Q: The target is a Cupin 2 conserved barrel domain-containing protein from the Terrabacteria group.

Target sequence: MIAEQFFMSAATQKVIEPVIKDENLHYMHMVLPQGEGLPVHRTNATVYMTVVSGILTLQLADETPIRVETKTVLKIPFDVKMDARNEGSEILELFVVKAPAPKA

Starting nanobody sequence: EVQLVESGGGLVQTGDSLRLSCAASGSIDGFDAMAWFRQAPGKQRELVARVFTGNRTQYADFAKVRFTISRDTAKQTVYLQMSSLRPEDTAVYYCAVESYIEDYWGQGTQVTVSS

Computed backbone of the complex, before any changes:
């Protein structure tokens, strides 16, 4: 079959999972229950972050945190401090793409 | 720092089985998955299989029937059981420990399948 299929977790507990990792991009799926988040870090690629469901609280660099609702895609530059977390009451689900793929 | 040591590669014949092992030194707490990738000469590195901390697995299409990934959490070790090997499985097989922030890679172990 020409298309290669990749399946994502249907879990409701915290999940941070690669879906596709190739030379072109890293495609991640994340499920973040209330109070959960990513470790604070600096981006190692341009990041395209989609809020699938829930509300994302996002702080970039020293900016005031913003709340980001479903059906929003954020483009975040390389080498930016990021604090991404779920301060809402519903489960936060994200698709996160790094492209071009960060170097190995 | 995590270091990964692969073992179990070698020269086998078409139809043979082979089991690869990869042990992580240093803590892998906070990582999301352990995985096997492979790279044949002149080709791009490609996923073979991945096992997440909750023991959910993911396989490339070519591996779904013939290969099985498993792990021993206490030993921080991941295994790849390969059966019904074919010449196109000839590659360097790399172990990885993966997270959103960074990945660690082993040096690779050669698997050669003769026709």
């Amino acid at each position: 079959m020409i298309a290669e299929q990749f399946f994502m977790s249907a879990a409701t507990q915290k999940v941070i999972e690669p879906v596709i990792k190739d030379e072109n991009l890293h495609y991640m799926h994340m499920v973040l229950p209330q109070g959960e988040g990513l470790p604070v870090h600096r981006t190692n690629a341009t990041v395209y972050m989609t809020v699938v469901s829930g509300i994302l609280t996002l702080q970039l660099a020293d900016e005031t945190p913003i709340r980001v609702e479903t059906k929003t895609v954020l483009k975040i530059p390389f080498d930016v401090k990021m604090d991404a977390r779920n301060e809402g009451s519903e489960i936060l689900e994200l698709f996160v793409v790094k492209a071009p793929a960060p170097k190995a | 720092e995590v270091q990964l040591v692969e073992s179990g590669g070698g020269l086998v014949q078409t139809g043979d089985s082979l089991r690869l092992s990869c042990a992580a030194s240093g803590s892998i707490d906070g990582f999301d998955a352990m995985a096997w990738f492979r790279q044949a000469p002149g080709k791009q590195r490609e996923l073979v299989a991945r096992v997440f901390t909750g023991n959910r697995t993911q396989y490339a299409d070519f591996a779904k029937v013939r290969f099985t990934i498993s792990r021993d959490t206490a030993k921080q070790t991941v295994y790849l059981q390969m059966s019904s090997l074919r010449p196109e499985d000839t590659a360097v097989y790399y172990c990885a420990v993966e997270s959103y922030i960074e990945d660690y890679w082993g040096q690779g172990t050669q698997v050669t399948v003769s026709s």

A: None of these binders has been made or tested, so all structures and binding outcomes are predictions.

Q: With each chain numbered sequentially, the first round changes the binder's R to L at position 56, Y to L at 100 and I to V at 101. How would it fare against the starting design, its parent?

A: Binder R56 touches target S9 and forms a salt bridge with E17. Y100 nestles among target M28, M30, L38, H41, V96 and K98, while I101 meets target P39, H41 and N44. The variant is predicted to bind far worse. No reliable pose emerges, so the cause is unclear.

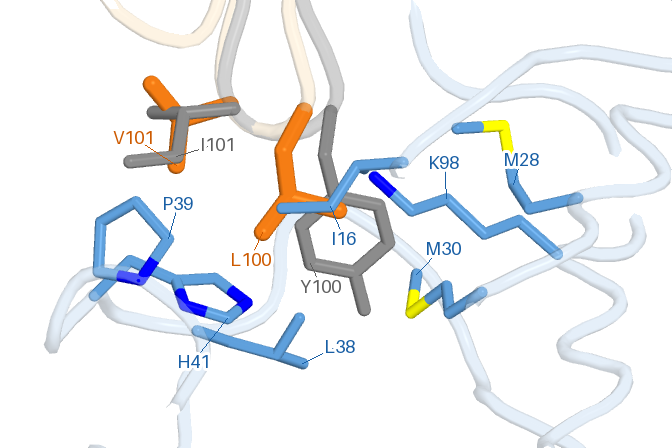
Y to L at position 100 and I to V at 101 near target M28, M30 and H41, with old side chains gray, new ones orange and target residues blue. The close-ups each come from a single predicted structure, whose polar contacts are dashed; the description keeps to bonds found in a majority of the models.

Q: Suppose it carries R to K at position 50, F to G at 52 and Y to W at 100. Is it expected to be a poorer binder?

A: R50 and F52 rest on target P18, F52 also on E17, and Y100 occupies the methionine-lined pocket. Yes, it is predicted to be poorer. Its placement is uncertain, but glycine may sacrifice packing and tryptophan may fit awkwardly.

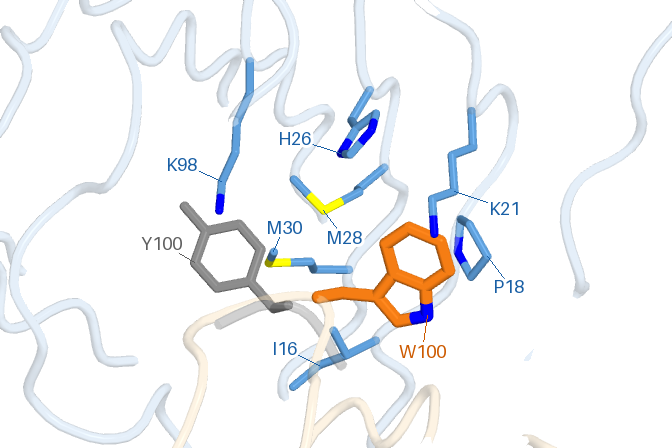
Y to W at position 100, with target M28, M30 and K98.

Q: Would I regret ordering R to Y at position 50, F to Y at 52 and Y to D at 100?

A: These again replace the binder's contacts with target E17, P18 and the pocket. Probably, as predicted binding gets much worse. There is no dependable pose, though burying a charge among methionines could be costly.

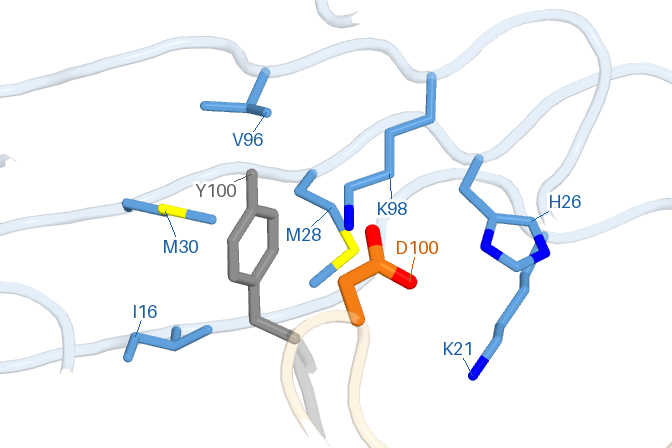
Y to D at position 100, with target M28, M30 and V96.

Q: Is the interaction likely to be reinforced by R to K at position 50, S to T at 99 and Y to V at 100?

A: R50 touches target P18, S99 grazes target K21, and Y100 fills the pocket. No, it is predicted to be undermined. Valine may be too short for the pocket, but no clear pose supports that inference.

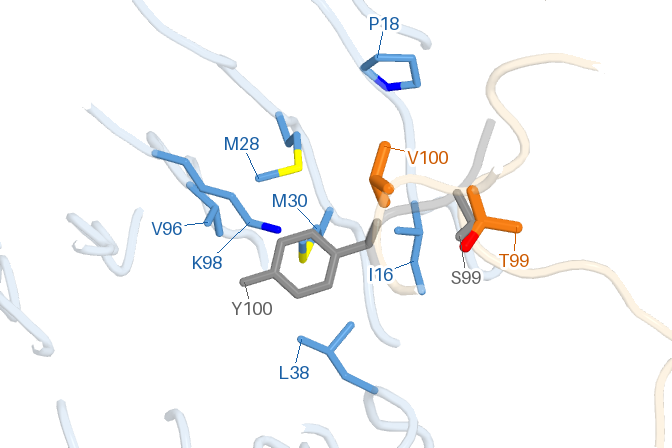
Y to V at position 100 and S to T at 99, with target M28, M30 and L38.

Q: Is predicted binding impaired by R to M at position 50, F to L at 52 and Y to D at 100?

A: The original side chains cover target E17, P18 and the pocket. Yes, it is expected to be severely impaired. The new contacts are unresolved, and losing both aromatic rings may contribute.

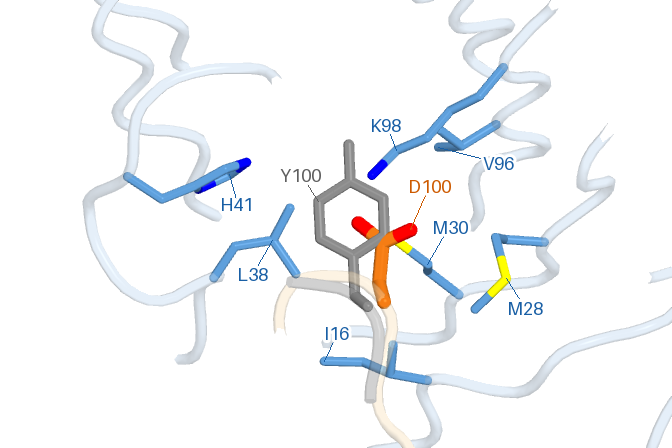
Y to D at position 100, with target M30, L38 and H41.

Q: Would R to K at position 50 alone be expected to raise or lower binding?

A: R50 lies against target P18. The substitution is predicted to lower it. No convincing pose results, but since the charge is retained, arginine's reach or flat guanidinium group may be what matters.

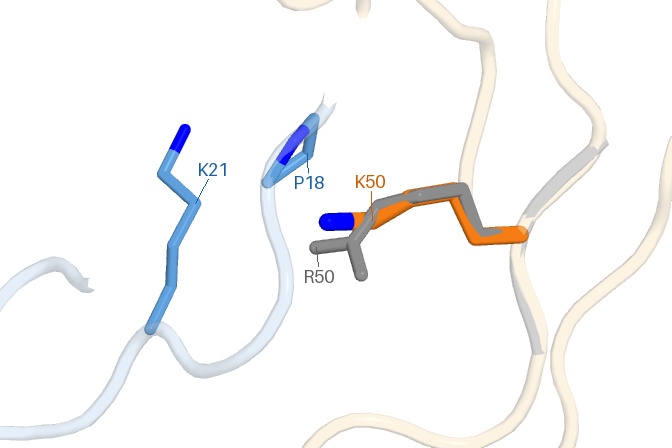
R to K at position 50, laid onto the parent's pose beside target P18 and K21.

Q: How would the binder fare with D to S at position 32, F to H at 52 and D to T at 103?

A: D32 touches target I16, F52 covers target E17 and P18, and D103 forms a salt bridge with target K21. It likely fares worse than the parent. The pose is uncertain, and the missing charge pair is just one possible cause.

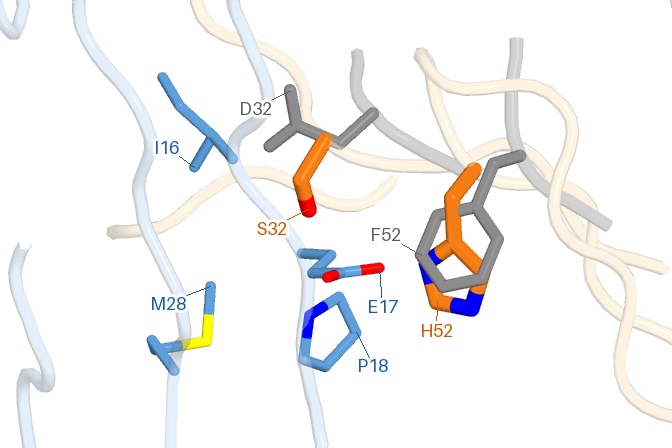
F to H at position 52 and D to S at 32, with target I16, E17 and P18.

Q: Suppose only E to V at position 98 is present. Is binding expected to suffer?

A: Binder E98 also forms a salt bridge with target K21. Yes, predicted binding is far poorer. Although no trustworthy pose emerges, valine cannot pair with lysine, which suggests the acid is important.

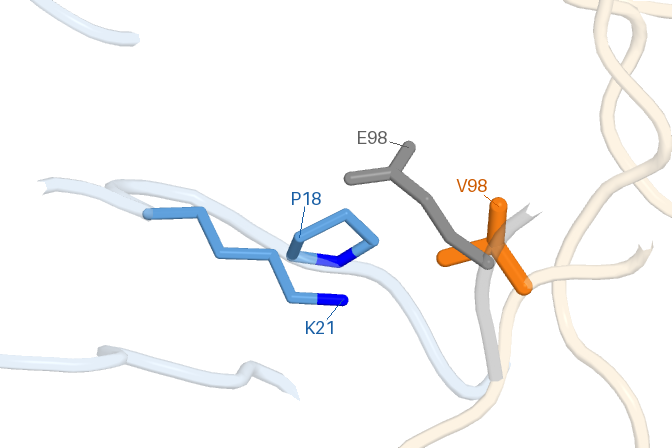
E to V at position 98, with target P18 and K21.

Q: Would I regret N to R at position 55, T to P at 57 and E to L at 98?

A: N55 and T57 have no lasting target contact, whereas E98 pairs with target K21. Probably, since binding is expected to fall sharply. The geometry is unresolved, but the result fits a need for that acid.

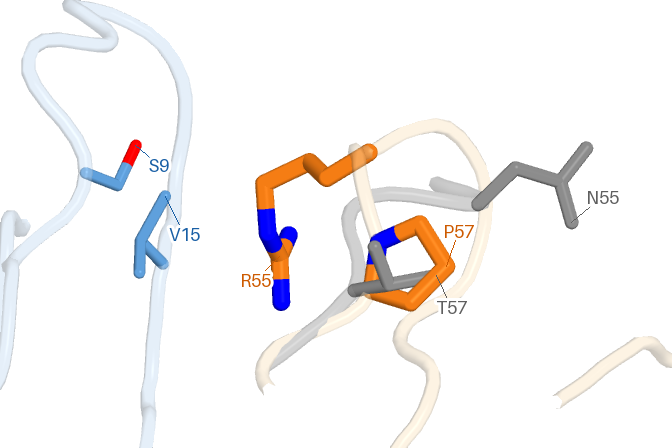
N to R at position 55 and T to P at 57, laid onto the parent's pose near target S9 and V15.

Q: Are D to P at position 32, R to K at 50 and D to N at 103 likely to reinforce the interaction?

A: The old residues meet target I16, P18 and K21, respectively. No, it is predicted to be greatly undermined, with no settled pose. Lysine is already unfavorable alone, and a constrained loop or lost salt bridge could add to that.

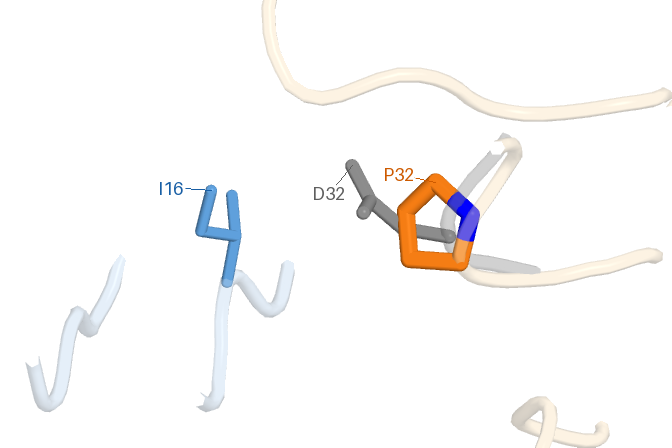
D to P at position 32, laid onto the parent's pose beside target I16.

Q: Is predicted binding impaired by D to L at position 32, Q to I at 58 and D to Y at 103?

A: D32 and D103 meet target I16 and K21, and Q58 hydrogen-bonds to the backbone of target V19. Yes, modelled binding is heavily impaired. The placement is unreliable, but these replacements seem unable to preserve the polar pairings.

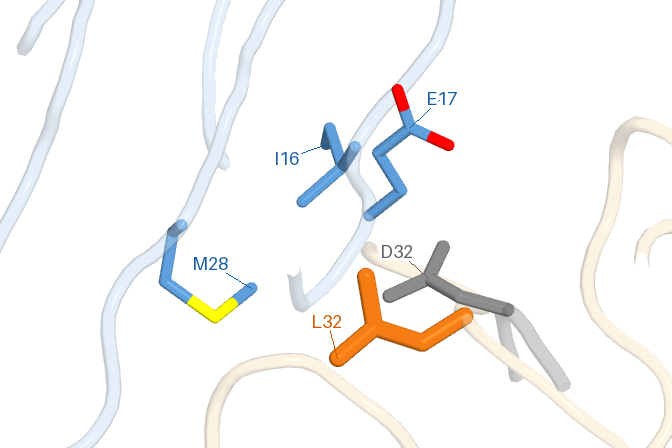
D to L at position 32, with target I16, E17 and M28.

Q: Would G to Y at position 54, R to P at 56 and I to T at 101 be expected to raise or lower binding?

A: G54 has no stable contact, R56 meets target S9 and E17, and I101 touches target P39 and H41 while its backbone bonds to N44. The substitutions are predicted to raise binding, and this variant becomes the parent.

The pose shifts. T101 retains the packing without the backbone bond, and neither Y54 nor P56 holds a steady contact. Binder D32 moves from target I16 to P18, binder F37 reaches target A104, binder Q44 leaves target E23, and binder R50 nears the similarly charged target K21. These contacts don't readily explain the gain.

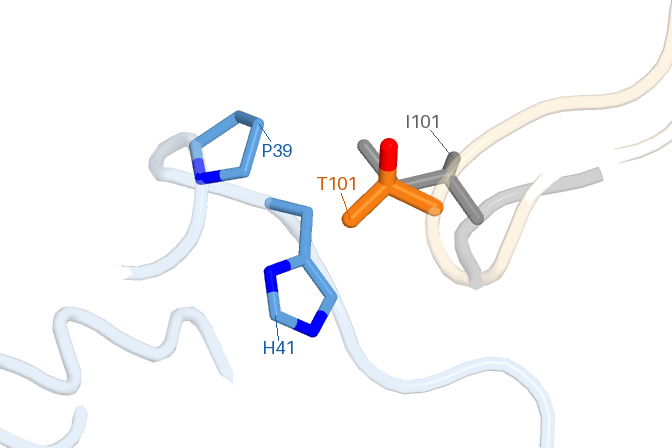
I to T at position 101, with target P39 and H41.

Q: How would that parent fare with A to S at position 33, P to R at 56 and T to P at 57?

A: None of the outgoing residues consistently touches the target. Predicted binding is better, and all three substitutions carry forward.

The binder shifts again, with S33 grazing target P18, R56 resting on target F7 and P57 making no steady contact. Binder F52 gains target E17, and Y54 touches target A11 and bonds through its backbone to S9. Binder D32, F37 and R50 lose their packing against target P18, A104 and K21, respectively. Proline might brace the CDR2 loop, but its contribution isn't isolated.

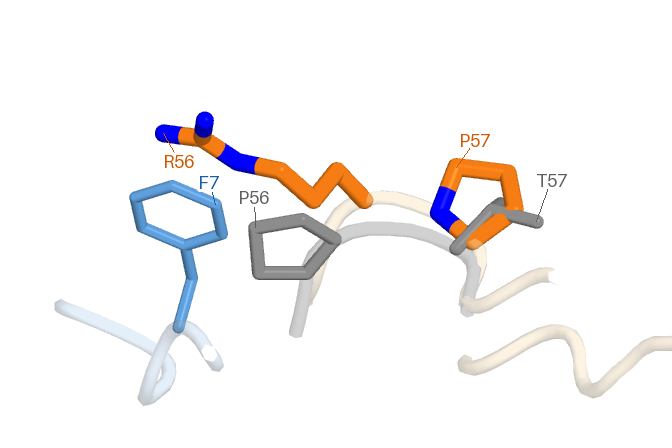
P to R at position 56 and T to P at 57 near target F7, with the old binder laid onto the new pose.

Q: Suppose it has N to E at position 55, Y to F at 100 and T to L at 101. Is it expected to be a poorer binder?

A: N55 now touches target S9 and hydrogen-bonds to target E17 and the F7 backbone. Y100 fills the pocket, and T101 touches target H41. Yes, it is predicted to be far poorer. No firm pose emerges, though glutamate could repel target E17.

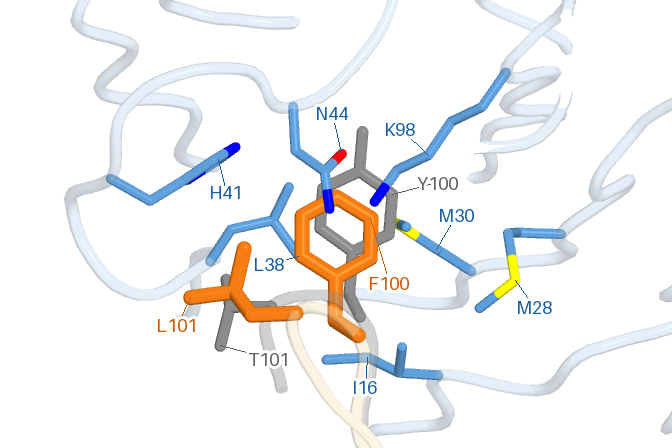
Y to F at position 100 and T to L at 101, with target M30, H41 and N44.

Q: Would I regret ordering R to M at position 56, Q to V at 58 and T to L at 101?

A: The parent's residues meet target F7, the V19 backbone and H41, respectively. Probably, because predicted binding gets much worse.

In a shifted pose, M56 and V58 lose those contacts, while L101 touches target P39 and H41. Binder S33 and R50 gain hydrogen bonds to target K21, but F52 leaves target E17 and Y54 leaves target S9 and A11. A loosened CDR2 may outweigh the gains.

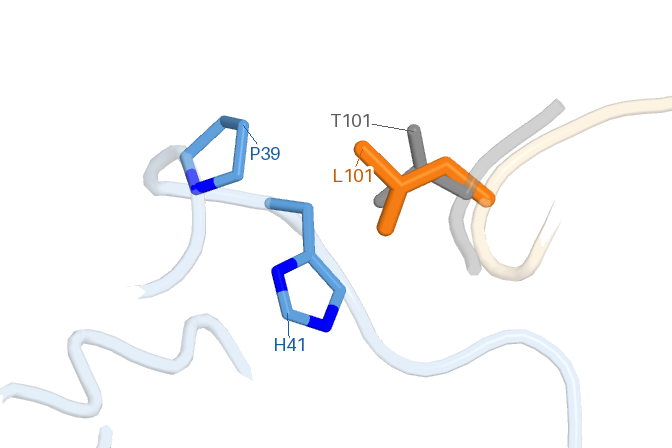
T to L at position 101, with target P39 and H41.

Q: Is the interaction likely to be reinforced by S to M at position 33?

A: S33 only brushes target P18. No, the interaction is predicted to be undermined. Methionine packs against target E17 and P18, so the contacts alone don't explain the loss. Its bulk may sit poorly where binder F52 already packs.

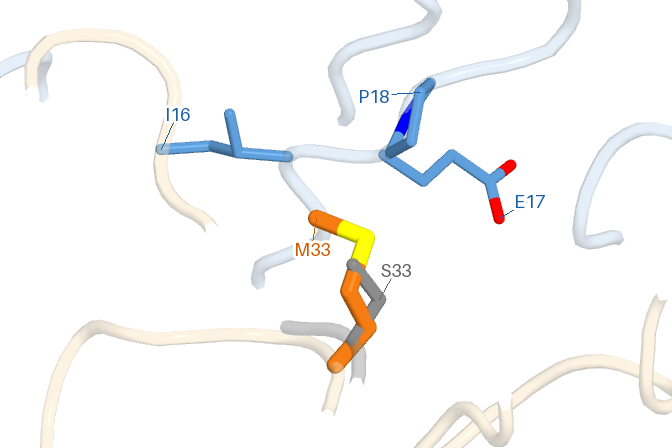
S to M at position 33, with target I16, E17 and P18.

Q: Is modelled binding impaired by Y to F at position 100 alone?

A: Y100 touches target M28, M30, L38, H41, V96 and K98, and its backbone hydrogen-bonds to K98. Yes, it is predicted to be impaired. Phenylalanine keeps everything except the contact with target H41, suggesting that tyrosine's hydroxyl helps engage that polar edge.

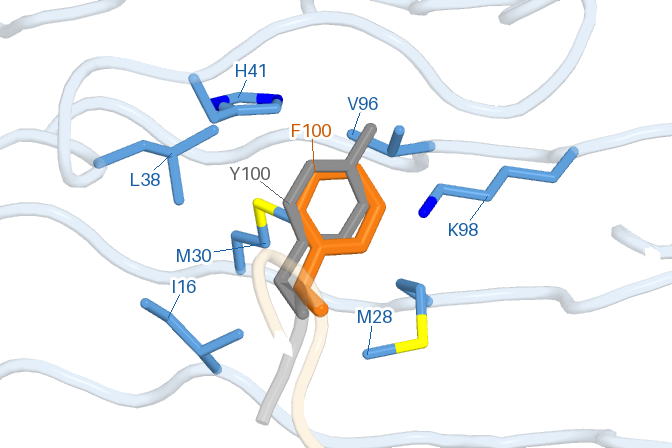
Y to F at position 100, with target M28, M30, L38 and H41.

Q: Would S to G at position 99 be expected to raise or lower binding?

A: In this parent, S99 has no persistent target contact. The substitution is predicted to raise binding and is kept. G99 lightly brushes target M28, and binder N55 gains packing against target M8. Glycine's flexibility may help its neighbors E98 and Y100 settle into place.

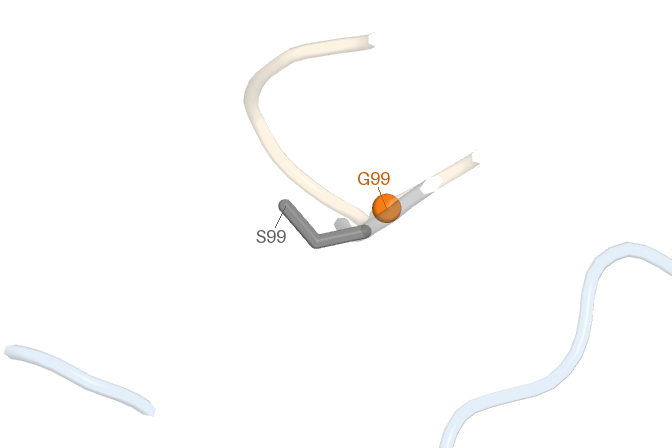
S to G at position 99, with no target residue close enough to draw.

Q: Which design comes out best overall?

A: The best carries A to S at position 33, G to Y at 54, T to P at 57, S to G at 99 and I to T at 101. It is predicted to bind far better than the start, with moderate confidence in the modelled interface.

Its sequence is: EVQLVESGGGLVQTGDSLRLSCAASGSIDGFDSMAWFRQAPGKQRELVARVFTYNRPQYADFAKVRFTISRDTAKQTVYLQMSSLRPEDTAVYYCAVEGYTEDYWGQGTQVTVSS

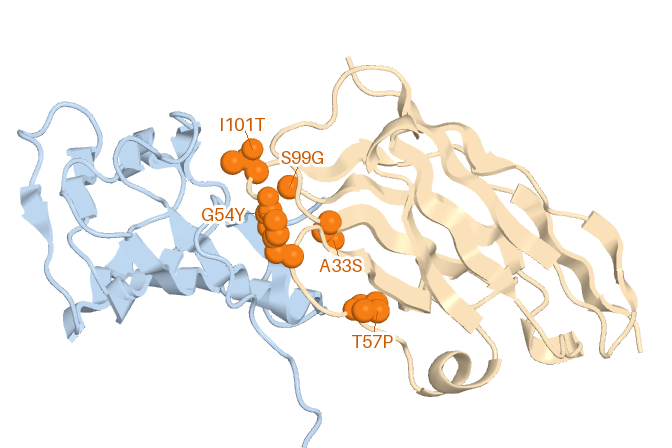
The whole final complex, with the target pale blue, the binder pale orange and side chains that differ from the start as orange spheres.

Q: What does this target want from a binder?

A: The predictions favor tyrosine at binder position 100, with its ring in the target's largely hydrophobic pocket around M28 and M30 and its hydroxyl retained. They also favor acids at 98 and 103 facing target K21, though only the effect at 98 is isolated.

In CDR2, the favored design sets aromatic F52 against target E17 and P18, Y54 against target A11, Q13 and V15, and R56 against target F7. The amides N55 and Q58 hydrogen-bond to the target backbone at F7 and V19. Elsewhere, binder D32 bonds to the backbone of target I16, and T101 rests on target H41. Support for these choices comes from modelled contacts and grouped substitutions.

Single substitutions favor a small residue at binder position 33, arginine at 50 in the starting pose, and glycine at 99. The predictions argue against methionine at 33, lysine at 50, hydrophobic residues at 98, and every replacement tried for Y100, even phenylalanine.